The target is a DUF7716 domain-containing protein from Pseudomonas.

Target sequence: MMKSIAIEKPIVMADLIDSLKSGSGIIDDLCLYTDEEIEIITPETICYLDRYPEIVNDEEVHSDFVNSNELELLYYGQQFKDVLTNVYKQKETANIDVVVQALNYYLDNDDFFDIV

Starting binder, a nanobody numbered sequentially along its chain: QGQLVESGGGLVQPGGSLRLSCADAGSTFSRHDMGWYRQAPGKERELVARITRRGVAKYADFVKGRFTISRDNAKSTLYLQMNSLKPEDTAMYYCAKIFPYGPGNEYLYWGQGTRVTVSA

Predicted structure:
């Protein structure tokens, strides 16, 4: 049985990745946020899940949680899932470090990382 | 949400260069992918270049290395360096801020545009 992923609570990146392994997590409708702009993601990075912003009268409307905590968008949930799916299709046994490398590569290159 | 204000358009001879700027008066510039679009009279608006929040650029095929998109998040400003301009590049050029609003869906917030005219 797939466990629901808590929103608006701190999650360690490695734990999030483990929860989504096997492609069973529901993250497509969520975004990943951080307390500050992250240059490099690590397995220890603390992130938060929340809904996509809405557009109301040509204005972006974030959740109260995102606004109140001044969170920064790190990843759209669909893209995060797509990176994980791509990595595990290449190597089912990929470890956390390889997955995190792929996540950073995607942000830096707008493309998927090829495992050698 | 602040207004996007384009500048730098004008009249230029074929082969010339122009540098377009787009200033974001709002506070969320660094949180968004940005793009330049153009619209010639009687044609649909088309993508020229996109740049991600982290500075990764992609270009329409017709650009063929002539244009360079860049951004300065500290100044909340987007740029388009246009070199080797051709008469076909004559159009209104629009800055866009790109908002996700669901899986696979984007909303574009437009500036007012700046006119580029390339003629002898």
């Amino acid at each position: 049985m797939m466990k629901s992923i808590a929103i608006e609570k701190p999650i360690v990146m490695a734990d999030l990745i483990d929860s989504l392994k096997s492609g069973s997590g529901i993250i497509d409708d969520l975004c990943l946020y951080t307390d500050e702009e992250i240059e490099i993601i690590t397995p220890e990075t603390i992130c938060y899940l929340d809904r996509y912003p809405e557009i109301v009268n040509d204005e972006e409307v974030h959740s109260d949680f995102v606004n109140s905590n001044e969170l920064e968008l790190l990843y759209y949930g669909q893209q995060f899932k797509d990176v994980l799916t791509n990595v595990y299709k290449q190597k089912e046994t990929a470890n956390i470090d390889v997955v995190v490398q792929a996540l950073n590569y995607y942000l830096d290159n707008d493309d998927f990382f090829d495992i050698v | 949400q602040g207004q996007l204000v384009e500048s730098g358009g004008g009249l230029v001879q074929p082969g010339g260069s122009l540098r377009l700027s787009c200033a974001d008066a709002g506070s969320t510039f660094s949180r968004h992918d940005m793009g330049w679009y153009r619209q010639a009279p009687g044609k649909e608006r088309e993508l020229v270049a996109r740049i991600t929040r982290r500075g990764v650029a992609k270009y329409a095929d017709f650009v063929k290395g002539r244009f360079t998109i860049s951004r300065d998040n500290a100044k909340s400003t987007l740029y388009l360096q246009m070199n080797s301009l051709k008469p076909e590049d004559t159009a209104m050029y629009y800055c866009a801020k790109i908002f996700p609003y669901g899986p696979g869906n984007e909303y574009l917030y437009w500036g007012q545009g700046t006119r580029v005219t390339v003629s002898a």

All structures and outcomes here come from computation, not from experiment.

## Round 1: Phe99→Leu

The first mutation is Phe99→Leu in the binder's CDR3, where phenylalanine rests against target Ile55 and Glu60. The predicted outcome for binding is an improvement, and Leu99 is carried forward.

Leucine keeps both contacts. In CDR2, Arg53 gains a hydrogen bond to the backbone of target Leu73, and Arg54 settles against target Glu39. The smaller hydrophobic side chain may let the binder seat more closely.

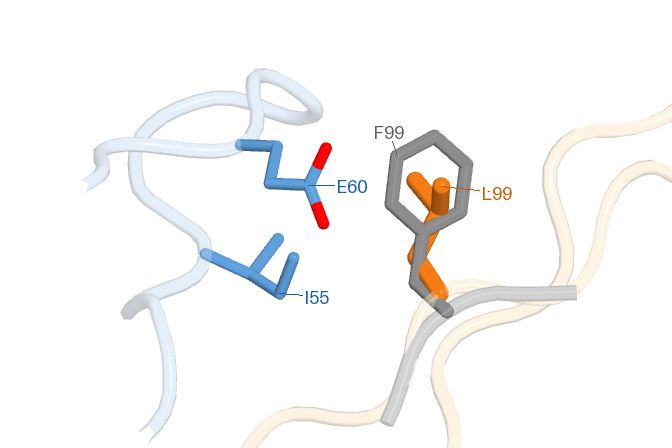
Phe99→Leu beside target Ile55 and Glu60, with the old side chain gray, the new one orange and target residues blue. Here and below, any dashes link polar atoms that lie close in one sampled model; only those that persist from model to model count as bonds in the text.

## Round 2: Arg54→Lys and Tyr101→Lys

Binder Arg54 hydrogen-bonds to the target backbone at Ile38 and Glu39, touches Glu39 and Leu107, and forms a salt bridge with Asp108. Tyr101, in CDR3, lies against target Ile55. With lysine at both positions, predicted affinity goes down.

Lys54 keeps the salt bridge but loses the backbone bonds, which probably need arginine's branched guanidinium group. Lys101 leaves Ile55, a poor partner for a charge. Either loss could explain the decline.

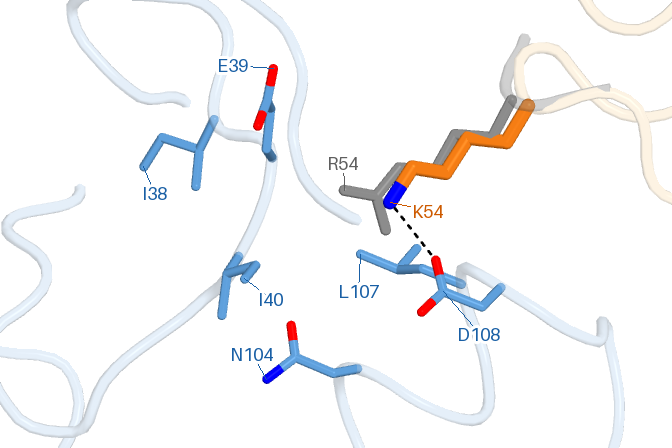
Arg54→Lys near target Ile38, Glu39, Leu107 and Asp108.

## Round 3: Arg31→Ile and Pro103→Arg

Arg31, in CDR1, only grazes target Glu72 here, while Pro103, in CDR3, sits against target Asp28, Asp29 and Tyr52. Set against the best design so far, the variant is predicted to bind more weakly.

Arg103 forms salt bridges with both aspartates, but Ile31 makes only glancing contacts, and binder Arg54 loses its hold on target Glu39. The new charge pairs apparently do not repay what is disturbed.

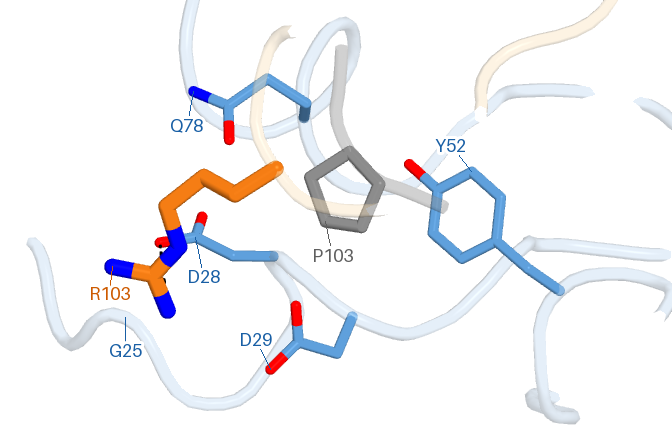
Pro103→Arg near target Asp28, Asp29, Tyr52 and Gln78.

## Round 4: Thr52→Ser and Tyr107→Lys

Thr52, in CDR2, has no consistent target partner. Tyr107, in CDR3, lies against target Ile55 and Asp58 and hydrogen-bonds to the latter. Versus the best design so far, this pair is predicted to bind far worse.

The variant cannot be placed reliably on the target. Losing the tyrosine's contacts is the likelier cause, though the two mutations are not separated.

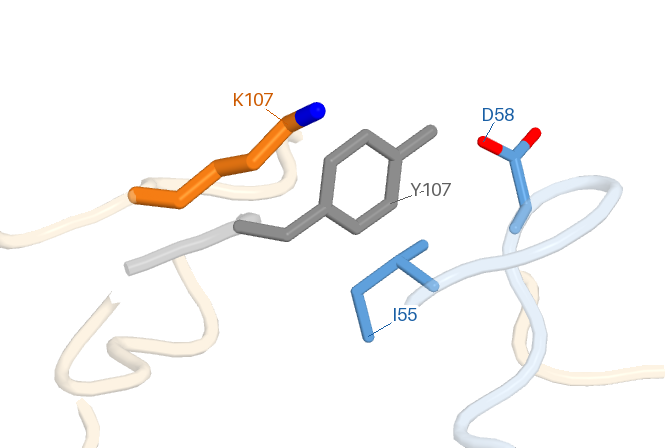
Tyr107→Lys beside target Ile55 and Asp58.

## Round 5: Asp33→Thr and Lys58→Thr

Asp33, in CDR1, makes no lasting target contact. Lys58, in CDR2, holds target Asp110 through packing, a salt bridge and a hydrogen bond to its backbone. Threonine at both positions is strongly unfavorable for predicted binding.

No dependable binding geometry emerges. Threonine is short and uncharged, so it probably cannot replace the lysine, but Asp33 might also help shape the binder's loops.

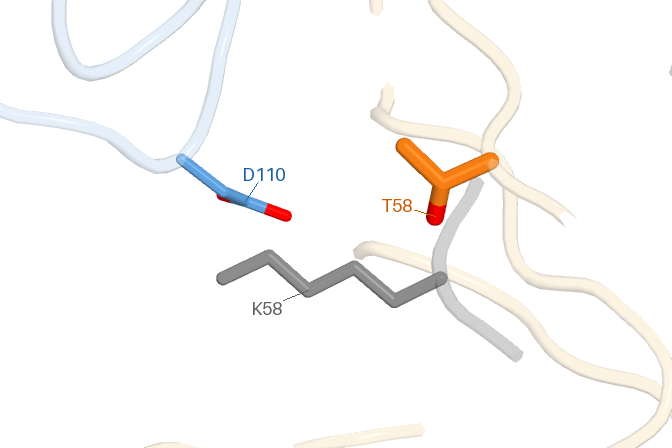
Lys58→Thr beside target Asp110.

## Round 6: Pro103→Asn

A single change is made to the binder, Pro103→Asn, replacing the ring that meets target Asp28, Asp29 and Tyr52. The computed outcome is a large decline.

The modelled complex is too uncertain to assign contacts. Proline restricts the backbone, so asparagine may loosen a CDR3 shape that fits the target.

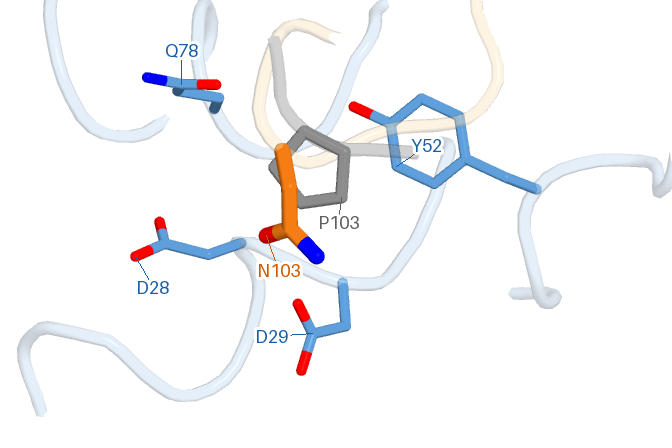
Pro103→Asn laid onto the earlier design's pose, near target Asp28, Asp29, Tyr52 and Gln78.

## Round 7: Tyr107→Ile

Isoleucine replaces binder Tyr107, which spans target Ile55 and Asp58. Predicted affinity falls sharply.

The variant finds no convincing position on the target. Isoleucine is hydrophobic but lacks tyrosine's reach and hydroxyl, which suggests that hydrophobicity alone is not enough here.

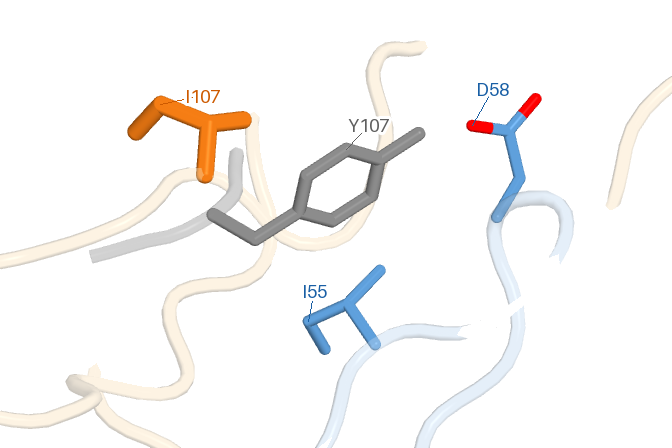
Tyr107→Ile laid onto the earlier design's pose, beside target Ile55 and Asp58.

## Round 8: Arg54→Phe and Pro103→Tyr

Aromatic rings replace binder Arg54, which engages target Ile38, Glu39, Leu107 and Asp108, and binder Pro103, which meets target Asp28, Asp29 and Tyr52. Compared with the best design so far, the variant is expected to bind more weakly.

Its placement is uncertain. Phenylalanine cannot supply arginine's charge or hydrogen bonds, and tyrosine lacks proline's backbone restraint, so both may contribute.

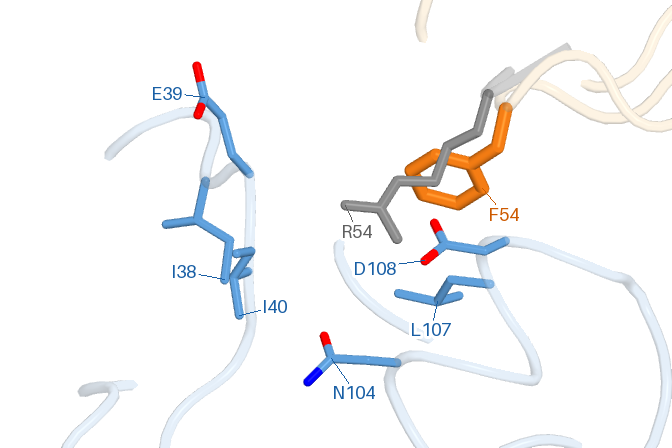
Arg54→Phe near target Ile38, Glu39, Leu107 and Asp108.

## Round 9: Val56→Ala and Pro100→Tyr

Val56, in CDR2, touches target Asp108 and Asn109, and Pro100, in CDR3, touches target Tyr52 and Tyr76. Versus the best design so far, the pair binds better in the prediction. Both mutations join Leu99.

Ala56 now meets target Asn109 and Asp110, Tyr100 lies against target Tyr76, and the binder's framework Gln1 reaches target Glu59. A smaller side chain may suit the polar patch, or the paired aromatic rings may help, but neither mutation can take the credit alone.

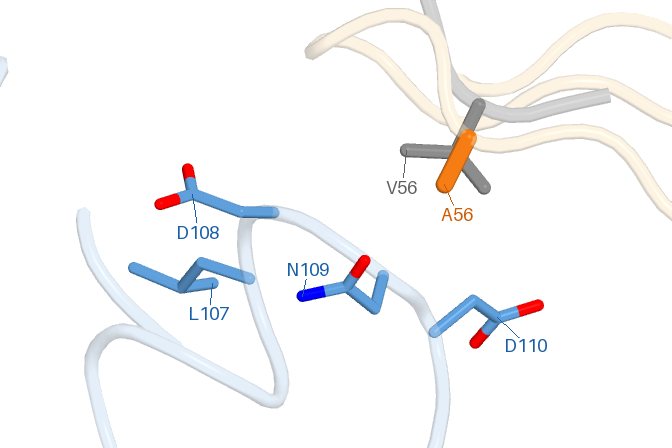
Val56→Ala beside target Leu107, Asp108, Asn109 and Asp110.

## Round 10: Gly102→Val and Pro103→Asn

In CDR3, Gly102 brushes target Tyr52, and Pro103 now contacts target Asp29, Tyr52 and Gln78. Replacing both is very unfavorable for modelled binding.

No trustworthy complex results. Glycine and proline have unusual backbone preferences, so losing both may disrupt a turn. Pro103→Asn is already harmful alone in round 6, leaving valine's share unclear.

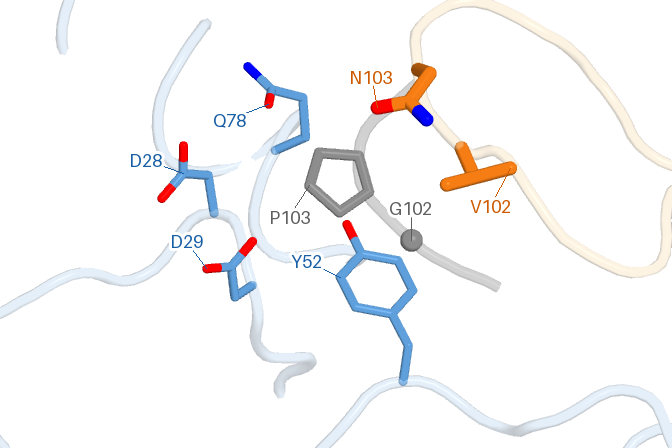
Gly102→Val and Pro103→Asn laid onto the earlier design's pose, near target Asp28, Asp29, Tyr52 and Gln78.

## Round 11: Tyr100→Glu and Gly102→Leu

The binder changes at Tyr100, which rests on target Tyr76, and at Gly102, which skims target Tyr52. The predicted outcome is a steep decline.

Glu100 touches both target tyrosines, and its backbone hydrogen-bonds to Tyr76, while Leu102 still hardly meets the target. These contacts do not explain the drop. Added negative charge near an acidic surface, or strain from replacing glycine, might.

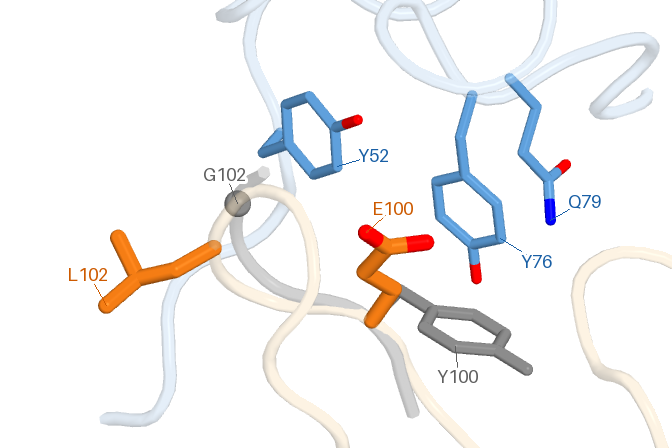
Tyr100→Glu and Gly102→Leu near target Tyr52, Tyr76 and Gln79.

## Round 12: Leu99→Tyr and Tyr107→Ser

Binder Leu99 contacts target Ile55 and Glu60, and binder Tyr107 contacts target Ile55 and Asp58. Predicted affinity for the double variant goes far down.

Tyr99 keeps leucine's partners, whereas Ser107 has no stable contact. Serine has a hydroxyl but is probably too short to deliver it to Asp58. The larger ring at position 99 may also cost something.

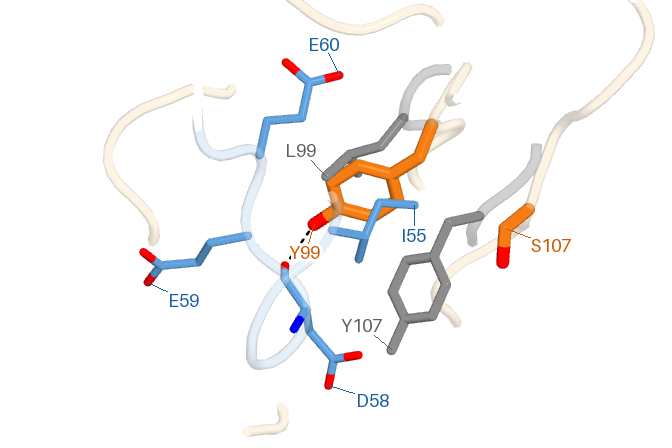
Leu99→Tyr and Tyr107→Ser beside target Ile55, Asp58, Glu59 and Glu60.

## Round 13: Arg54→Tyr and Leu99→Ile

Binder Arg54 bonds to target Ile38, Glu39 and Asp108 and touches Leu107, while binder Leu99 sits on target Ile55 and Glu60. The variant and the best design so far are predicted to bind about equally, and neither mutation is kept.

Ile99 preserves both contacts, Tyr54 retains only target Leu107, and binder His32 gains a hydrogen bond to target Glu60. Other gains may offset arginine's lost bonds, but the contacts do not clearly account for the tie.

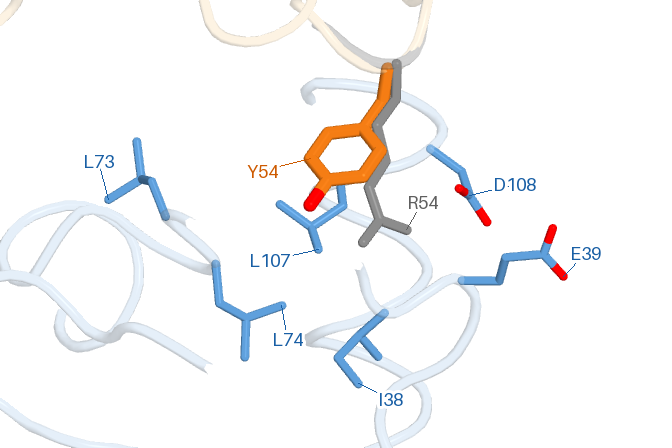
Arg54→Tyr near target Ile38, Glu39, Leu107 and Asp108.

## Round 14: Arg31→Tyr

In the best design so far, binder Arg31 forms a salt bridge with target Glu72. Versus that design, Arg31→Tyr is predicted to bind much worse.

Tyr31 touches Glu72 without pairing charges, and packing is lost at target Glu39 and Asp58. A flexible, positive side chain probably suits this acidic spot better than a bulky ring.

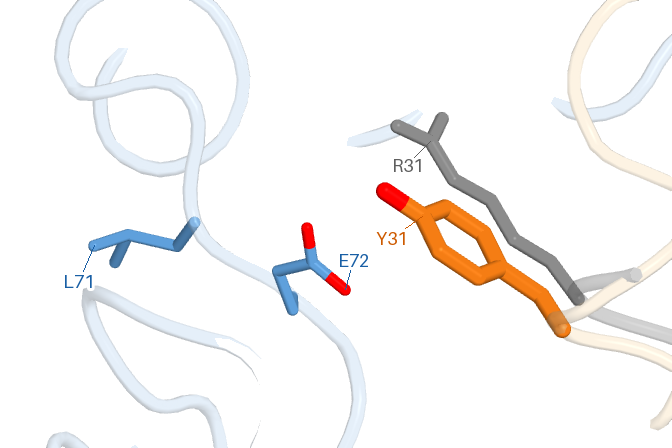
Arg31→Tyr beside target Leu71 and Glu72.

## Round 15: Tyr107→Ile

Tyr107→Ile returns, now in a binder carrying Ala56 and Tyr100, where the tyrosine still engages target Ile55 and Asp58. The mutation is highly unfavorable for computed binding.

As in round 7, the binder cannot be positioned with confidence. The need for tyrosine appears to persist despite the other changes.

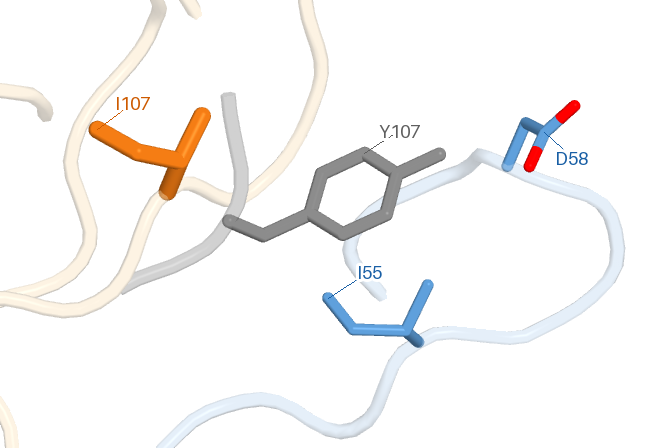
Tyr107→Ile beside target Ile55 and Asp58.

## Round 16: Pro103→Asn

Pro103→Asn is also made alone in the updated binder, where proline touches target Asp29, Tyr52 and Gln78. The predicted outcome is a decline.

Asn103 keeps only target Asp29. The penalty is milder than in round 6, but proline's compact ring still seems to offer packing and restraint that asparagine lacks.

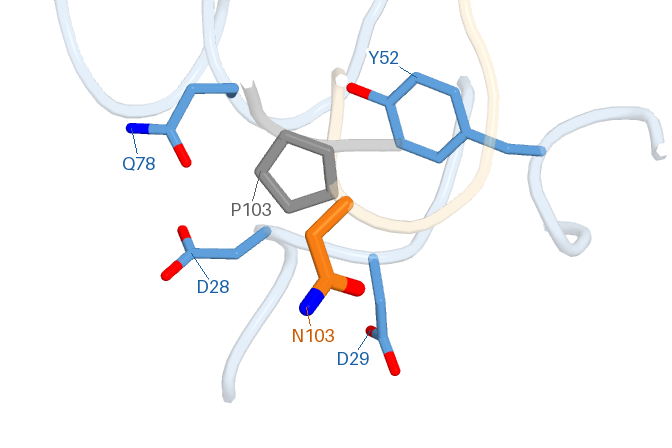
Pro103→Asn near target Asp28, Asp29, Tyr52 and Gln78.

## Round 17: Tyr107→Ser

Serine replaces binder Tyr107, the partner of target Ile55 and Asp58, this time with Leu99 unchanged. Predicted affinity drops steeply.

Ser107 holds neither partner, so this mutation alone is enough for a large loss like that in round 12. The ring likely does two jobs, covering Ile55 and positioning a hydroxyl at Asp58.

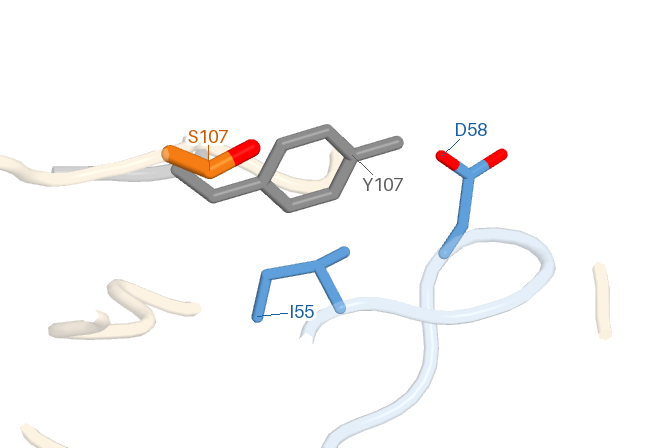
Tyr107→Ser beside target Ile55 and Asp58.

## Round 18: Tyr100→His and Gly102→Ser

Binder Tyr100 leans on target Tyr76, and binder Gly102 lightly contacts target Tyr52. Next to the best design so far, the variant is modelled as the weaker binder.

Both new residues keep those partners, so the contacts offer little explanation. Histidine's smaller, more polar ring may pack less well, or the loop may prefer glycine's backbone freedom.

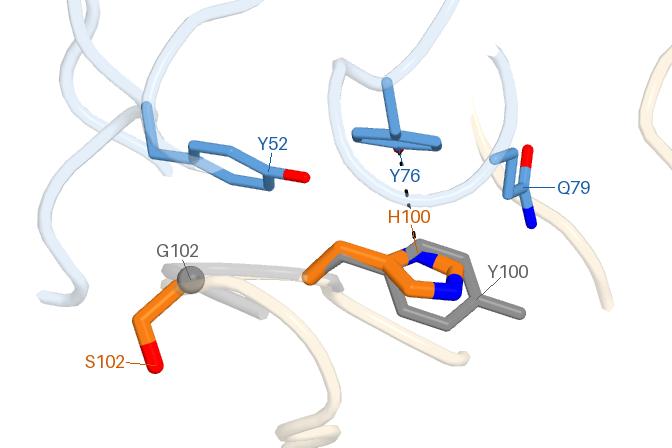
Tyr100→His and Gly102→Ser near target Tyr52, Tyr76 and Gln79.

## Round 19: Arg31→Lys and Thr52→Asn

Binder Arg31 pairs with target Glu72, and binder Thr52 now rests against target Asp110. Versus the best design so far, this variant is predicted to bind better, and both mutations are kept.

Asn52 hydrogen-bonds to the backbone of target Leu107. Lys31 stays positive but only grazes Glu72, and binder Lys58 loses its salt bridge to Asp110. The amide's new bond may outweigh these losses, although neither mutation is tested alone.

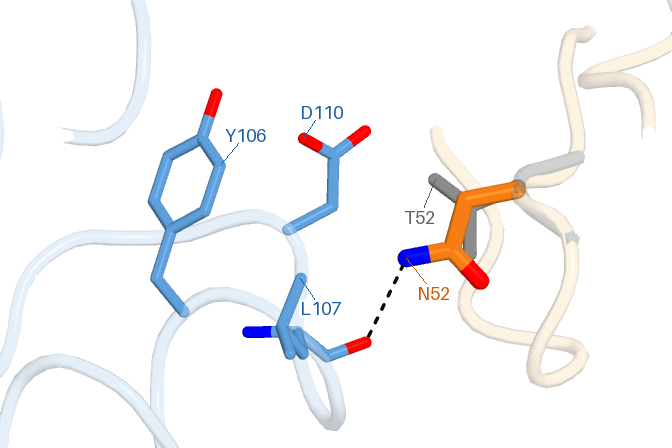
Thr52→Asn near target Tyr106, Leu107 and Asp110.

## What the target wants

The best design overall carries Arg31→Lys, Thr52→Asn, Val56→Ala, Phe99→Leu and Pro100→Tyr. It is predicted to bind far better than the start, with moderate confidence in the modelled interface.

Final sequence: QGQLVESGGGLVQPGGSLRLSCADAGSTFSKHDMGWYRQAPGKERELVARINRRGAAKYADFVKGRFTISRDNAKSTLYLQMNSLKPEDTAMYYCAKILYYGPGNEYLYWGQGTRVTVSA

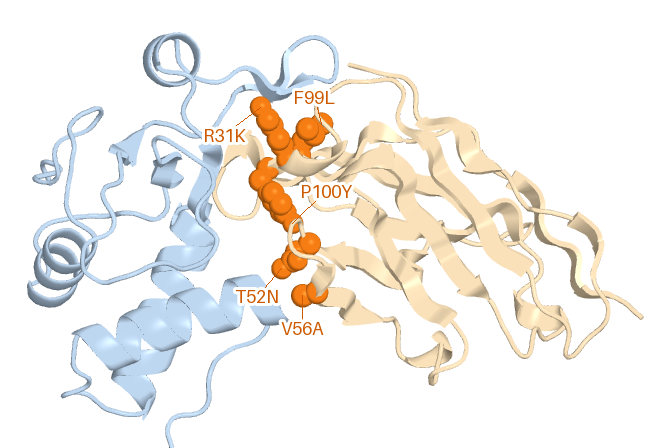
The whole final complex, with the target pale blue, the binder pale orange and side chains that differ from the start as orange spheres.

In the binder's CDR3, the predictions most clearly favor Tyr107 against target Ile55 and Asp58, and Pro103 against target Asp29 and Tyr52. They prefer leucine to phenylalanine at position 99. On the weaker evidence of paired mutations, they favor Tyr100 on target Tyr76, Tyr101 on target Ile55, and glycine at 102.

In CDR1 and CDR2, they favor positive side chains at 31, 54 and 58, facing acidic target residues, although tyrosine at 54 is tolerated alongside Ile99. Hydrogen-bond donors at 52, 53, 54 and 58 reach the target's backbone, and a small residue fits at 56.

The predictions argue against replacing binder Tyr107 or Pro103, putting tyrosine at 31, or assuming that extra salt bridges make a better interface.